Engineer: The target is the iron-only hydrogenase system regulator from the Terrabacteria group, possibly just one domain of it. The site is a largely helical surface with adjoining strands, and the binder is an antibody Fv, numbered sequentially along each chain.

Target sequence: MDTRVALIGIIVEDPGAVDALNGILHEYSAYIIGRMGIPYRQKHINVISIAVDAPQDCISALSGKIGRLHGVSTKTAYSNVIFSGEQKTQNT

Starting design: VH: QVQLVQSGAEVKKPGASVKVSCKASGYTSDPQKLNWVRQAPGQGLEWMGWINMKFGRTNYAQKVQGRVTMTADTSTSTAYMDLRSLRSDDTAVYYCARIKYSSDGTVSSVWGQGTTVTVSS VL: DIVMTQTPLSLSVTPGQPASISCKSSQSLVDFLGTTYLYWYLQKPGQPPQLLIYKVSNRDSGVPDRFSGSGSGTDFTLKISRVEAEDVGIYYCMQSDFHSLTFGQGTKVEIK

Computed backbone of the complex, before any changes:
Amino acid sequence: MDTRVALIGIIVEDPGAVDALNGILHEYSAYIIGRMGIPYRQKHINVISIAVDAPQDCISALSGKIGRLHGVSTKTAYSNVIFSGEQKTQNT
Amino acid sequence: QVQLVQSGAEVKKPGASVKVSCKASGYTSDPQKLNWVRQAPGQGLEWMGWINMKFGRTNYAQKVQGRVTMTADTSTSTAYMDLRSLRSDDTAVYYCARIKYSSDGTVSSVWGQGTTVTVSS
Amino acid sequence: DIVMTQTPLSLSVTPGQPASISCKSSQSLVDFLGTTYLYWYLQKPGQPPQLLIYKVSNRDSGVPDRFSGSGSGTDFTLKISRVEAEDVGIYYCMQSDFHSLTFGQGTKVEIK
């Protein structure tokens, strides 16, 4: 199964969305290779970047779930590189 | 509603392998991430690793790295944990467990009934 | 690696009296969104573990209100306001750091 690396940028403007966002991120945690967040207190927002390595349909599903949250904006930047044979190189 | 049903008890000799199964029943959804946890007699809970049931991605605890293989069969909603080169200190009850984080902030926790594996000379 | 340390490891309680169990983590369990992933489980004799408390202080469905969790950062406490016979078992704190689970050593609670 082919995989891609992507960065998902997330802006949280509504703190009421934090529980929902955390639930989604935990659901997809097996695909998240890195994350960082900056609480920008002056503007009362959180700025988050999530690095993922996953099949395309997983990245799309994750982005879609986040994008449906009220008070949350998201943009996804995909790597130009597709990792063929990831199933062969992943230990089970 | 979701139940995890594990395979039966096993008695093994040192150096052998054991394969424990964990099937989701009473609910047909495929668990996204399934943990394996073991407990030696009179001891605490020890996390062994997890498998992503849908894509087969795994993460193993360092103590068992190299001796464990976790697999899944999505068509039967069944996960497997294969532990090789068994030693007497692998004698334990082996649990599968699903911890699901919901978007409403709640957490659900479902555990299998446990599989006793005894390793003796 | 996060280390979870429980104290005491064993507790003998007169029925109806309170009990308190401490759990300390080797590093903060607060994530970048301010959520703390600290859980409490009870393993009754002969049973798999059952969830009592998630995210520090939230009782799971059906858990009596005599159980309460508190704490922040690295220091957490489970309190049982009045211990009953059905509360006998081994209590574990657990953390989840996205990629792994870590349990404390367990605290055995007995009725005296």

Analyst: Every verdict on binding comes from a prediction, with structures and outcomes alike computed rather than measured. Each mutant is compared with the reference, the best design so far, and its mutations carry forward only if it becomes the new reference.

Engineer: Take heavy phenylalanine 55 to serine with heavy tyrosine 101 to arginine. The phenylalanine lies against target Tyr31, Pro55 and Cys58, the tyrosine against target His26. What happens?

Analyst: Predicted affinity is about the same. Serine keeps only target Tyr31, while arginine retains target His26 and adds a hydrogen bond to Asn22. The gain may offset the loss.

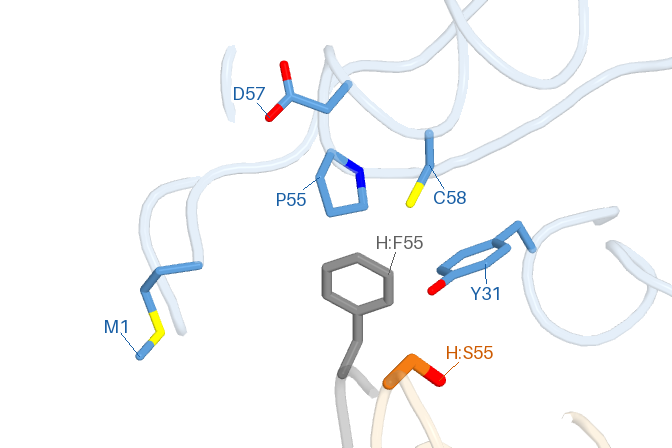
Heavy phenylalanine 55 to serine near target Tyr31, Pro55 and Cys58, with the old side chain gray, the new one orange and target residues blue. These views use one predicted model apiece and draw its polar contacts as dashes; the text goes by what most predictions agree on, which may be fewer bonds.

Engineer: What about heavy phenylalanine 55 to tyrosine, on that same patch, with light phenylalanine 98 to glutamate? Light Phe98 contacts target Leu25, His26, Ser29, Ile32 and Arg35, and its backbone hydrogen-bonds to Ser29.

Analyst: The pair is predicted to weaken binding. The pose is too uncertain to describe, but a charge plausibly suits that partly hydrophobic surface less well than a ring.

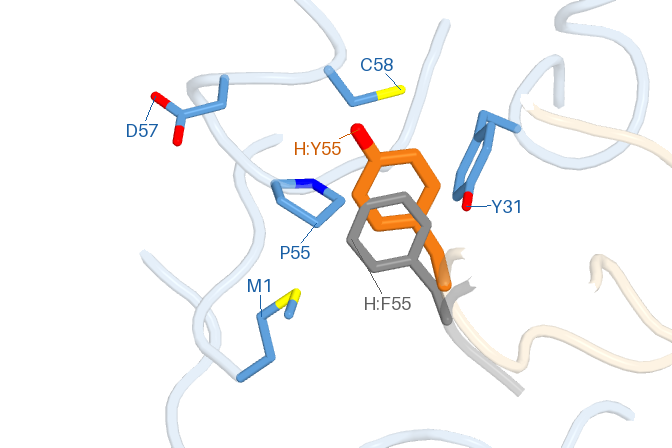
Heavy phenylalanine 55 to tyrosine beside target Tyr31, Pro55 and Asp57.

Engineer: And heavy arginine 57 to lysine with heavy serine 103 to threonine? The arginine hydrogen-bonds to the backbone of target Ala30, and the serine rests on target Ala20.

Analyst: The modelled interaction hardly changes. Lysine trades the hydrogen bond for contact with target Ala30 and Tyr31, while threonine adds a backbone-to-backbone bond with target Ala20. These conservative mutations may roughly balance.

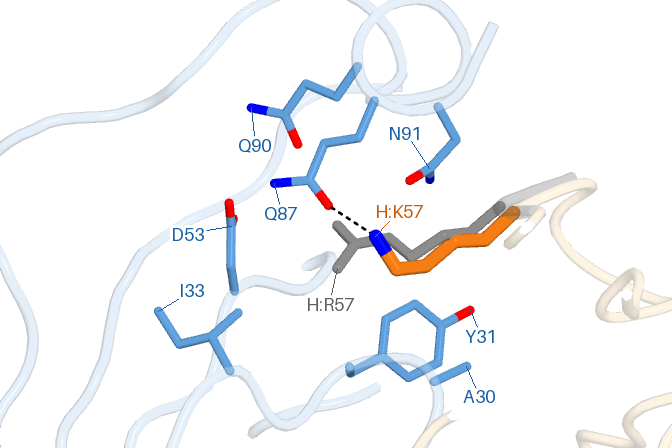
Heavy arginine 57 to lysine near target Ala30, Tyr31 and Asp53.

Engineer: Suppose we change heavy phenylalanine 55 to arginine, removing the ring from the target Tyr31 patch, and heavy serine 102 to threonine. That serine only grazes target Asp19 and Gly23.

Analyst: Predicted affinity stays about level. Arginine lies along target Tyr31 and Pro55 and hydrogen-bonds to Tyr31, perhaps making up for the lost Cys58 contact. Threonine remains peripheral.

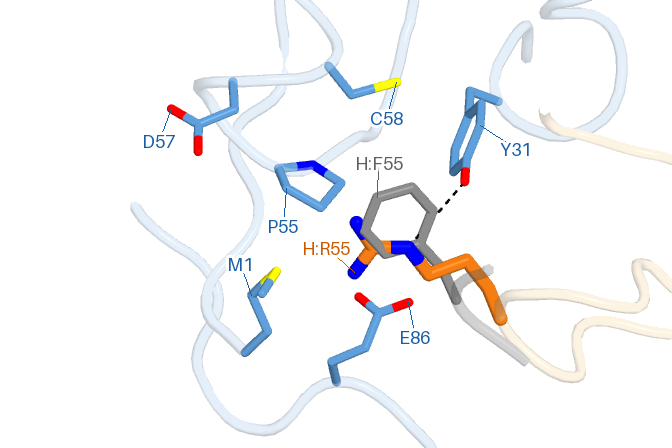
Heavy phenylalanine 55 to arginine beside target Tyr31, Pro55 and Cys58.

Engineer: How about light phenylalanine 32 to tryptophan with light leucine 33 to arginine? The phenylalanine covers target Arg35, Met36, Gly37 and Ile48; the leucine meets target Leu21, Asn22, Asn46 and Ile48.

Analyst: Predicted affinity falls sharply, and no reliable pose emerges. The larger ring may crowd the target's strands, or the charge may be costly beside its hydrophobic residues. The two effects cannot be separated.

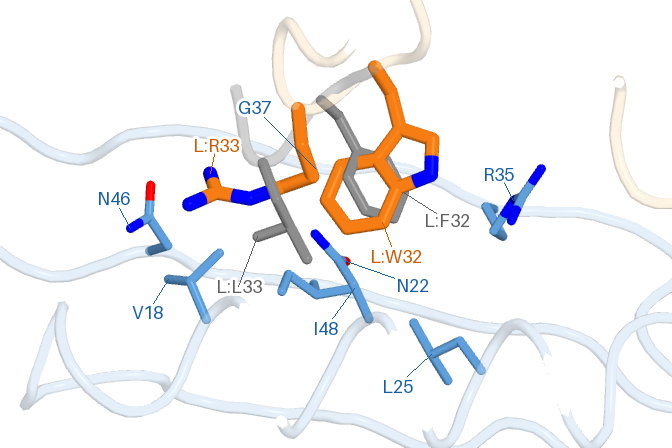
Light phenylalanine 32 to tryptophan and leucine 33 to arginine near target Asn22, Arg35 and Ile48.

Engineer: Consider heavy asparagine 52 to alanine with light tyrosine 37 to lysine. The asparagine touches target Ala30, while the tyrosine hydrogen-bonds to target Asn22 and leans on His26.

Analyst: The modelled interaction gets stronger, and this mutant becomes the reference. The pose shifts: alanine meets target Tyr31, lysine keeps the bond to target Asn22, and light Phe32 reaches target Ile50, though light Leu33 loses some contact. The gain may come from this reseating, with neither mutation isolated as its cause.

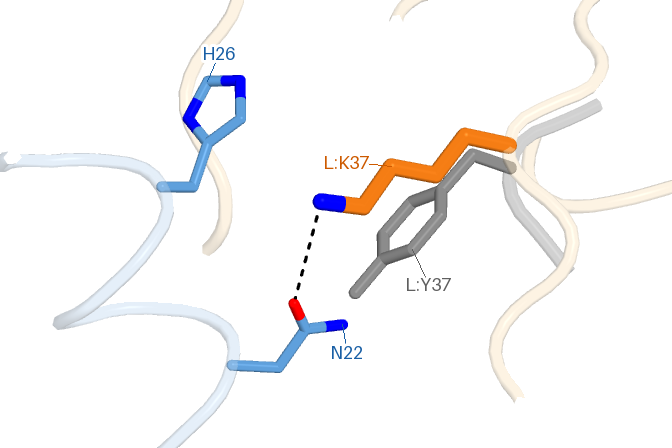
Light tyrosine 37 to lysine beside target Asn22 and His26.

Engineer: From there, what of heavy phenylalanine 55 to tyrosine with heavy serine 103 to glutamate? The ring now touches target Tyr31, Pro55, Asp57 and Cys58. The serine sits on target Ala20, their backbones hydrogen-bonded.

Analyst: Predicted affinity rises, so both mutations join the reference. Tyrosine keeps the ring's contacts, reaches target Met1 and hydrogen-bonds to Asp57. Glutamate keeps the backbone bond and extends to target Ile24. Both plausibly help by adding contacts without giving any up.

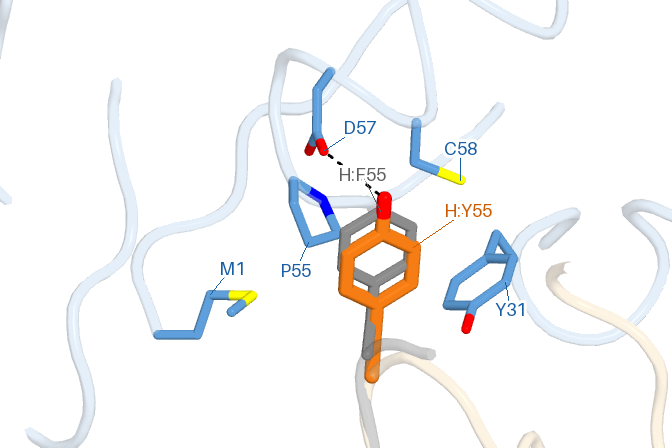
Heavy phenylalanine 55 to tyrosine among target Met1, Tyr31, Pro55, Asp57 and Cys58.

Engineer: What follows from light aspartate 31 to threonine with light phenylalanine 98 to glutamine? The aspartate brushes target Asn22, and the ring lies against target Leu25, Ser29 and Ile32.

Analyst: Predicted affinity is lower. Glutamine hydrogen-bonds to target Arg35 and the Ile32 backbone, threonine finds no lasting contact, and light Lys37 loses its bond to target Asn22. The new polar bonds may not repay the loss of a ring against hydrophobic surface.

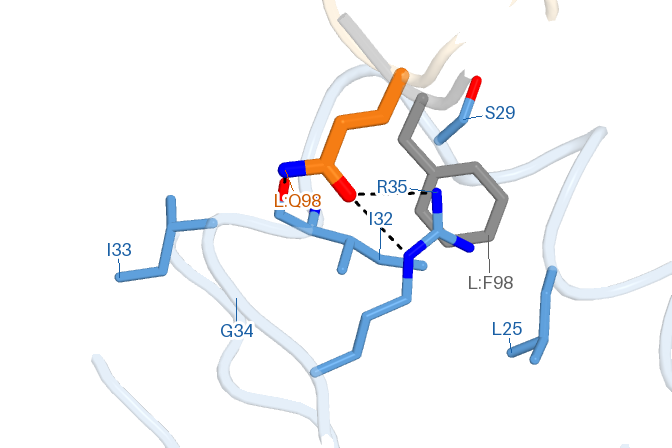
Light phenylalanine 98 to glutamine near target Leu25, Ile32 and Arg35.

Engineer: And heavy glutamate 103 to isoleucine with light threonine 35 to histidine? The glutamate spans target Ala20 and Ile24; the threonine skims target Val18 and Asn22.

Analyst: The modelled interaction gets weaker. Isoleucine holds target Ala20 but loses Ile24, while histidine settles against target Val18, Asp19 and Asn22, bonding to Asp19. Given those gains, the contacts do not readily explain the drop.

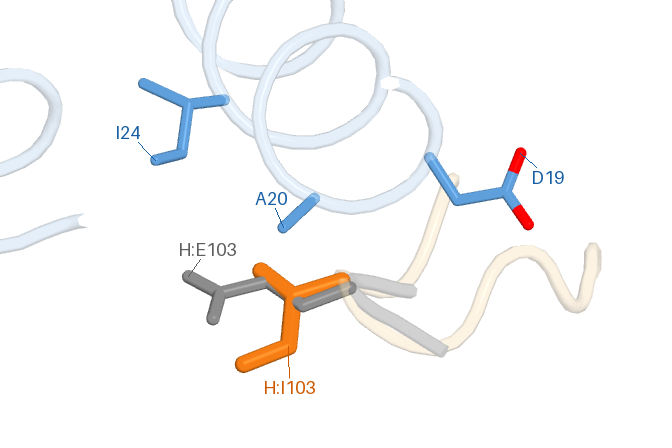
Heavy glutamate 103 to isoleucine beside target Asp19, Ala20 and Ile24.

Engineer: Take heavy arginine 57 to asparagine with heavy glycine 105 to glutamate. The arginine lies on target Tyr31 and bonds to the Asp53 backbone; the glycine scarcely reaches target Asp19.

Analyst: This mutant is predicted to weaken binding greatly. Asparagine keeps only target Tyr31, the new glutamate has no stable partner, and heavy Ala52 loses its contact. Heavy Glu103 also ends up near the negative target Asp19. Lost reach and charge repulsion could both contribute.

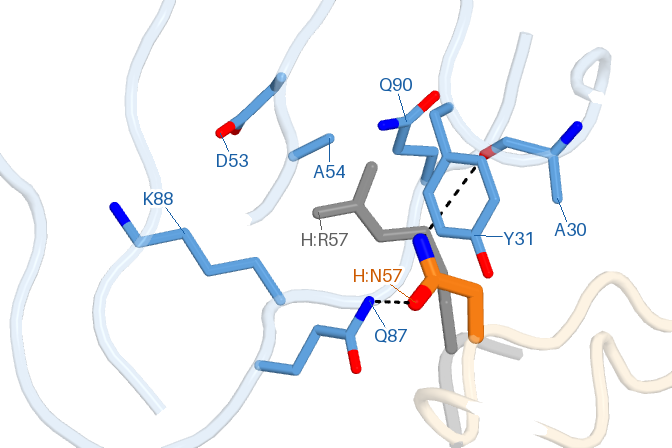
Heavy arginine 57 to asparagine near target Ala30, Tyr31 and Asp53.

Engineer: What about heavy lysine 33 to arginine with heavy glutamate 103 to aspartate? The lysine hydrogen-bonds to target Ser29 and touches Ala30; the glutamate has its hold on target Ala20 and Ile24.

Analyst: Predicted affinity falls. Arginine keeps target Ala30 but loses the Ser29 bond, and aspartate only grazes target Ala20. Both charges are preserved, so side-chain length and shape probably matter here.

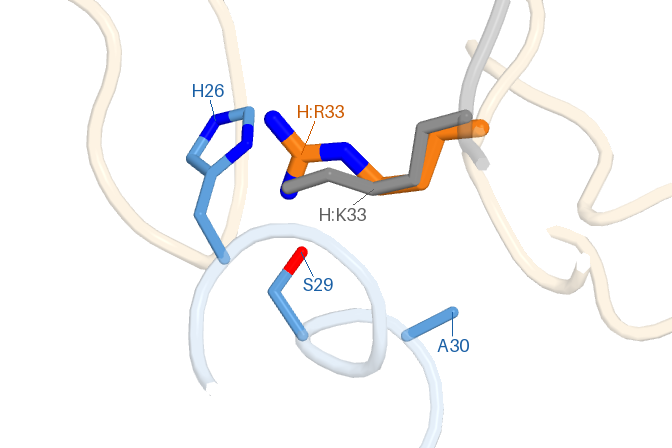
Heavy lysine 33 to arginine beside target His26, Ser29 and Ala30.

Engineer: Suppose heavy glutamate 103 to aspartate comes instead with light threonine 35 to tyrosine, replacing that faint contact with target Val18 and Asn22.

Analyst: There is little change in predicted affinity. Aspartate keeps the backbone bond to target Ala20 but misses Ile24. Tyrosine rests on target Val18 and Asn22 and hydrogen-bonds to Val18 and Asp19. Those additions may offset a loss, or may count for little.

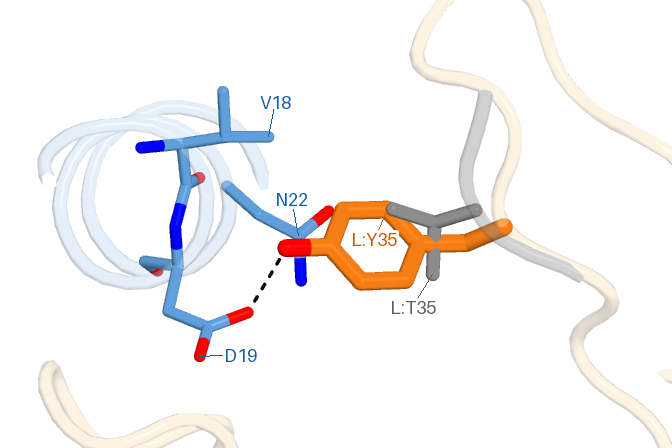
Light threonine 35 to tyrosine near target Val18, Asp19 and Asn22.

Engineer: How do heavy isoleucine 99 to valine and light phenylalanine 98 to tryptophan fare? The isoleucine just brushes target His26, and the ring covers target Leu25, Ser29 and Ile32.

Analyst: The modelled interaction is about as strong as before. Valine stays marginal, while tryptophan keeps the ring's contacts and adds target His26 and Arg35. Light Phe32 loses target Gly37. A larger aromatic seems tolerated without clear benefit.

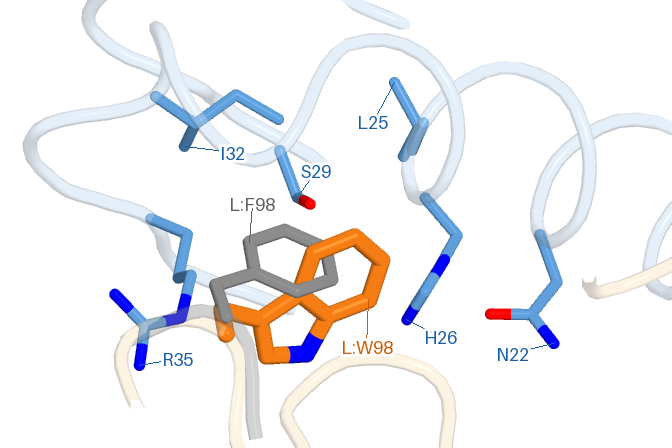
Light phenylalanine 98 to tryptophan among target Leu25, His26, Ser29, Ile32 and Arg35.

Engineer: Consider heavy alanine 52 to tyrosine with heavy tyrosine 55 to arginine. Both old residues touch target Tyr31, and heavy Tyr55 also meets target Met1, Pro55, Asp57 and Cys58.

Analyst: Together they are predicted to weaken binding. The new tyrosine contacts target Ala30 and Tyr31. Arginine forms a salt bridge with target Asp57 but gives up Met1, Pro55 and Cys58, and nearby contacts rearrange. Arginine was tolerated here earlier, so the cost may reflect the changed pose, the loss of tyrosine rather than phenylalanine, or the bulk at heavy 52.

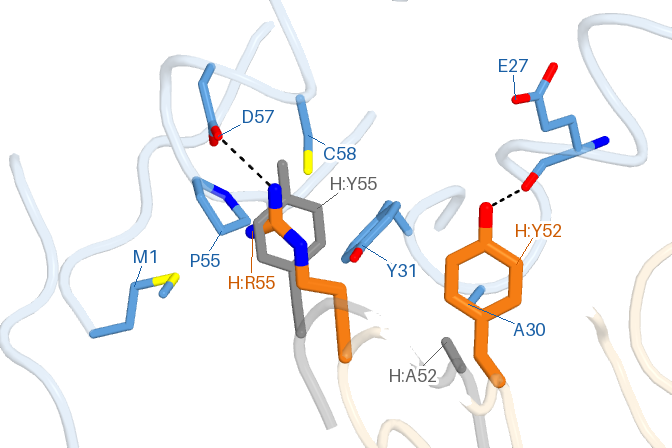
Heavy tyrosine 55 to arginine and alanine 52 to tyrosine near target Ala30, Tyr31 and Asp57.

Engineer: And heavy glutamate 103 to aspartate with light lysine 37 to tyrosine? The glutamate contacts target Ala20 and Ile24, and the lysine bonds to target Asn22.

Analyst: Predicted affinity holds roughly steady. Aspartate makes only glancing contact, while tyrosine lies against target Asn22 and His26, and light Asp31 takes over the hydrogen bond. This suggests that lysine is not essential at light 37.

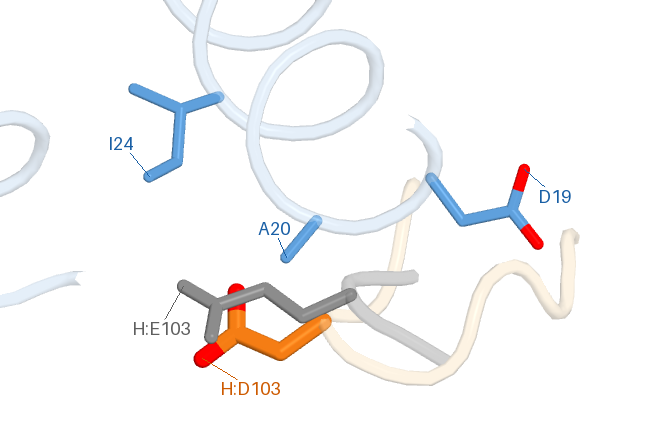
Heavy glutamate 103 to aspartate beside target Asp19, Ala20 and Ile24.

Engineer: What of heavy tyrosine 55 to phenylalanine with light threonine 35 to aspartate? The tyrosine hydrogen-bonds to target Asp57 within its patch; the threonine skims target Val18 and Asn22.

Analyst: The modelled interaction gets weaker. Phenylalanine loses target Asp57 but keeps the other contacts, and aspartate bonds to target Asn22. The missing hydroxyl is a plausible cause, though the added negative charge could also matter.

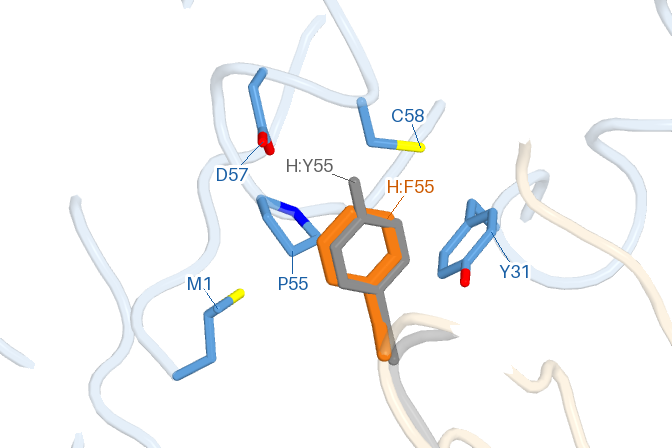
Heavy tyrosine 55 to phenylalanine near target Met1, Tyr31 and Asp57.

Engineer: Take heavy aspartate 30 to serine with heavy glutamine 32 to glycine. The aspartate sits near target Glu27, which shares its charge, and the glutamine rests against that same residue.

Analyst: Predicted affinity is higher, making this mutant the reference. Serine hydrogen-bonds to target Glu27, while glycine hardly reaches it. Exchanging repulsion for a hydrogen bond is the likely reason, although glycine may also help by making room.

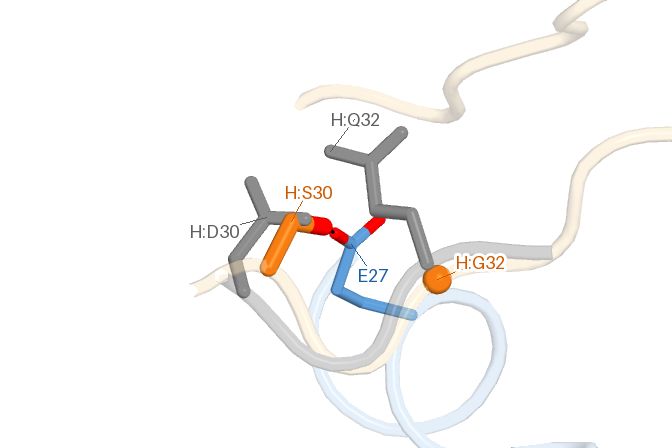
Heavy aspartate 30 to serine and glutamine 32 to glycine beside target Glu27.

Engineer: Which design ranks highest overall?

Analyst: That reference, with a confidently modelled interface and far higher predicted affinity than the start. It carries heavy Ser30, Gly32, Ala52, Tyr55 and Glu103, plus light Lys37.

Final design: VH: QVQLVQSGAEVKKPGASVKVSCKASGYTSSPGKLNWVRQAPGQGLEWMGWIAMKYGRTNYAQKVQGRVTMTADTSTSTAYMDLRSLRSDDTAVYYCARIKYSEDGTVSSVWGQGTTVTVSS VL: DIVMTQTPLSLSVTPGQPASISCKSSQSLVDFLGTTKLYWYLQKPGQPPQLLIYKVSNRDSGVPDRFSGSGSGTDFTLKISRVEAEDVGIYYCMQSDFHSLTFGQGTKVEIK

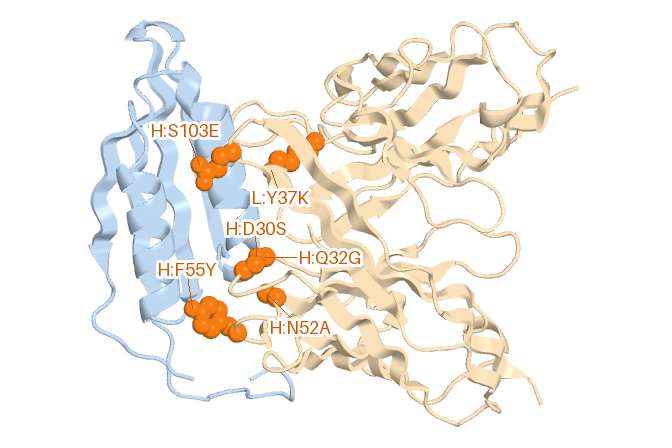
The whole final complex, with the target pale blue, the binder pale orange and side chains that differ from the start as orange spheres.

Engineer: So what does this target want from a binder?

Analyst: The predictions favor hydrophobic side chains on the light chain: an aromatic at 98 against target Leu25 and Ile32, and light Phe32 and Leu33 around target Ile48. On the heavy chain they favor tyrosine at 55, whose ring covers target Tyr31 and Pro55 while its hydroxyl can reach target Asp57, with a small residue at heavy 52.

Around these, they favor well-placed hydrogen bond donors: heavy Lys33 for target Ser29, a long basic residue at heavy 57 near the target backbone, and a light-chain partner for target Asn22. Target Glu27 pairs with neutral heavy Ser30 and forms a salt bridge with heavy Arg98. Glutamate at heavy 103 reaches target Ile24, though aspartate is sometimes tolerated.

They disfavor polar or charged replacements in the light-chain hydrophobic group, an acid facing target Glu27, and probably extra acid near target Asp19. Added contacts at light 35 bring no net predicted gain. Because the mutations come in pairs, each single-position preference remains an inference.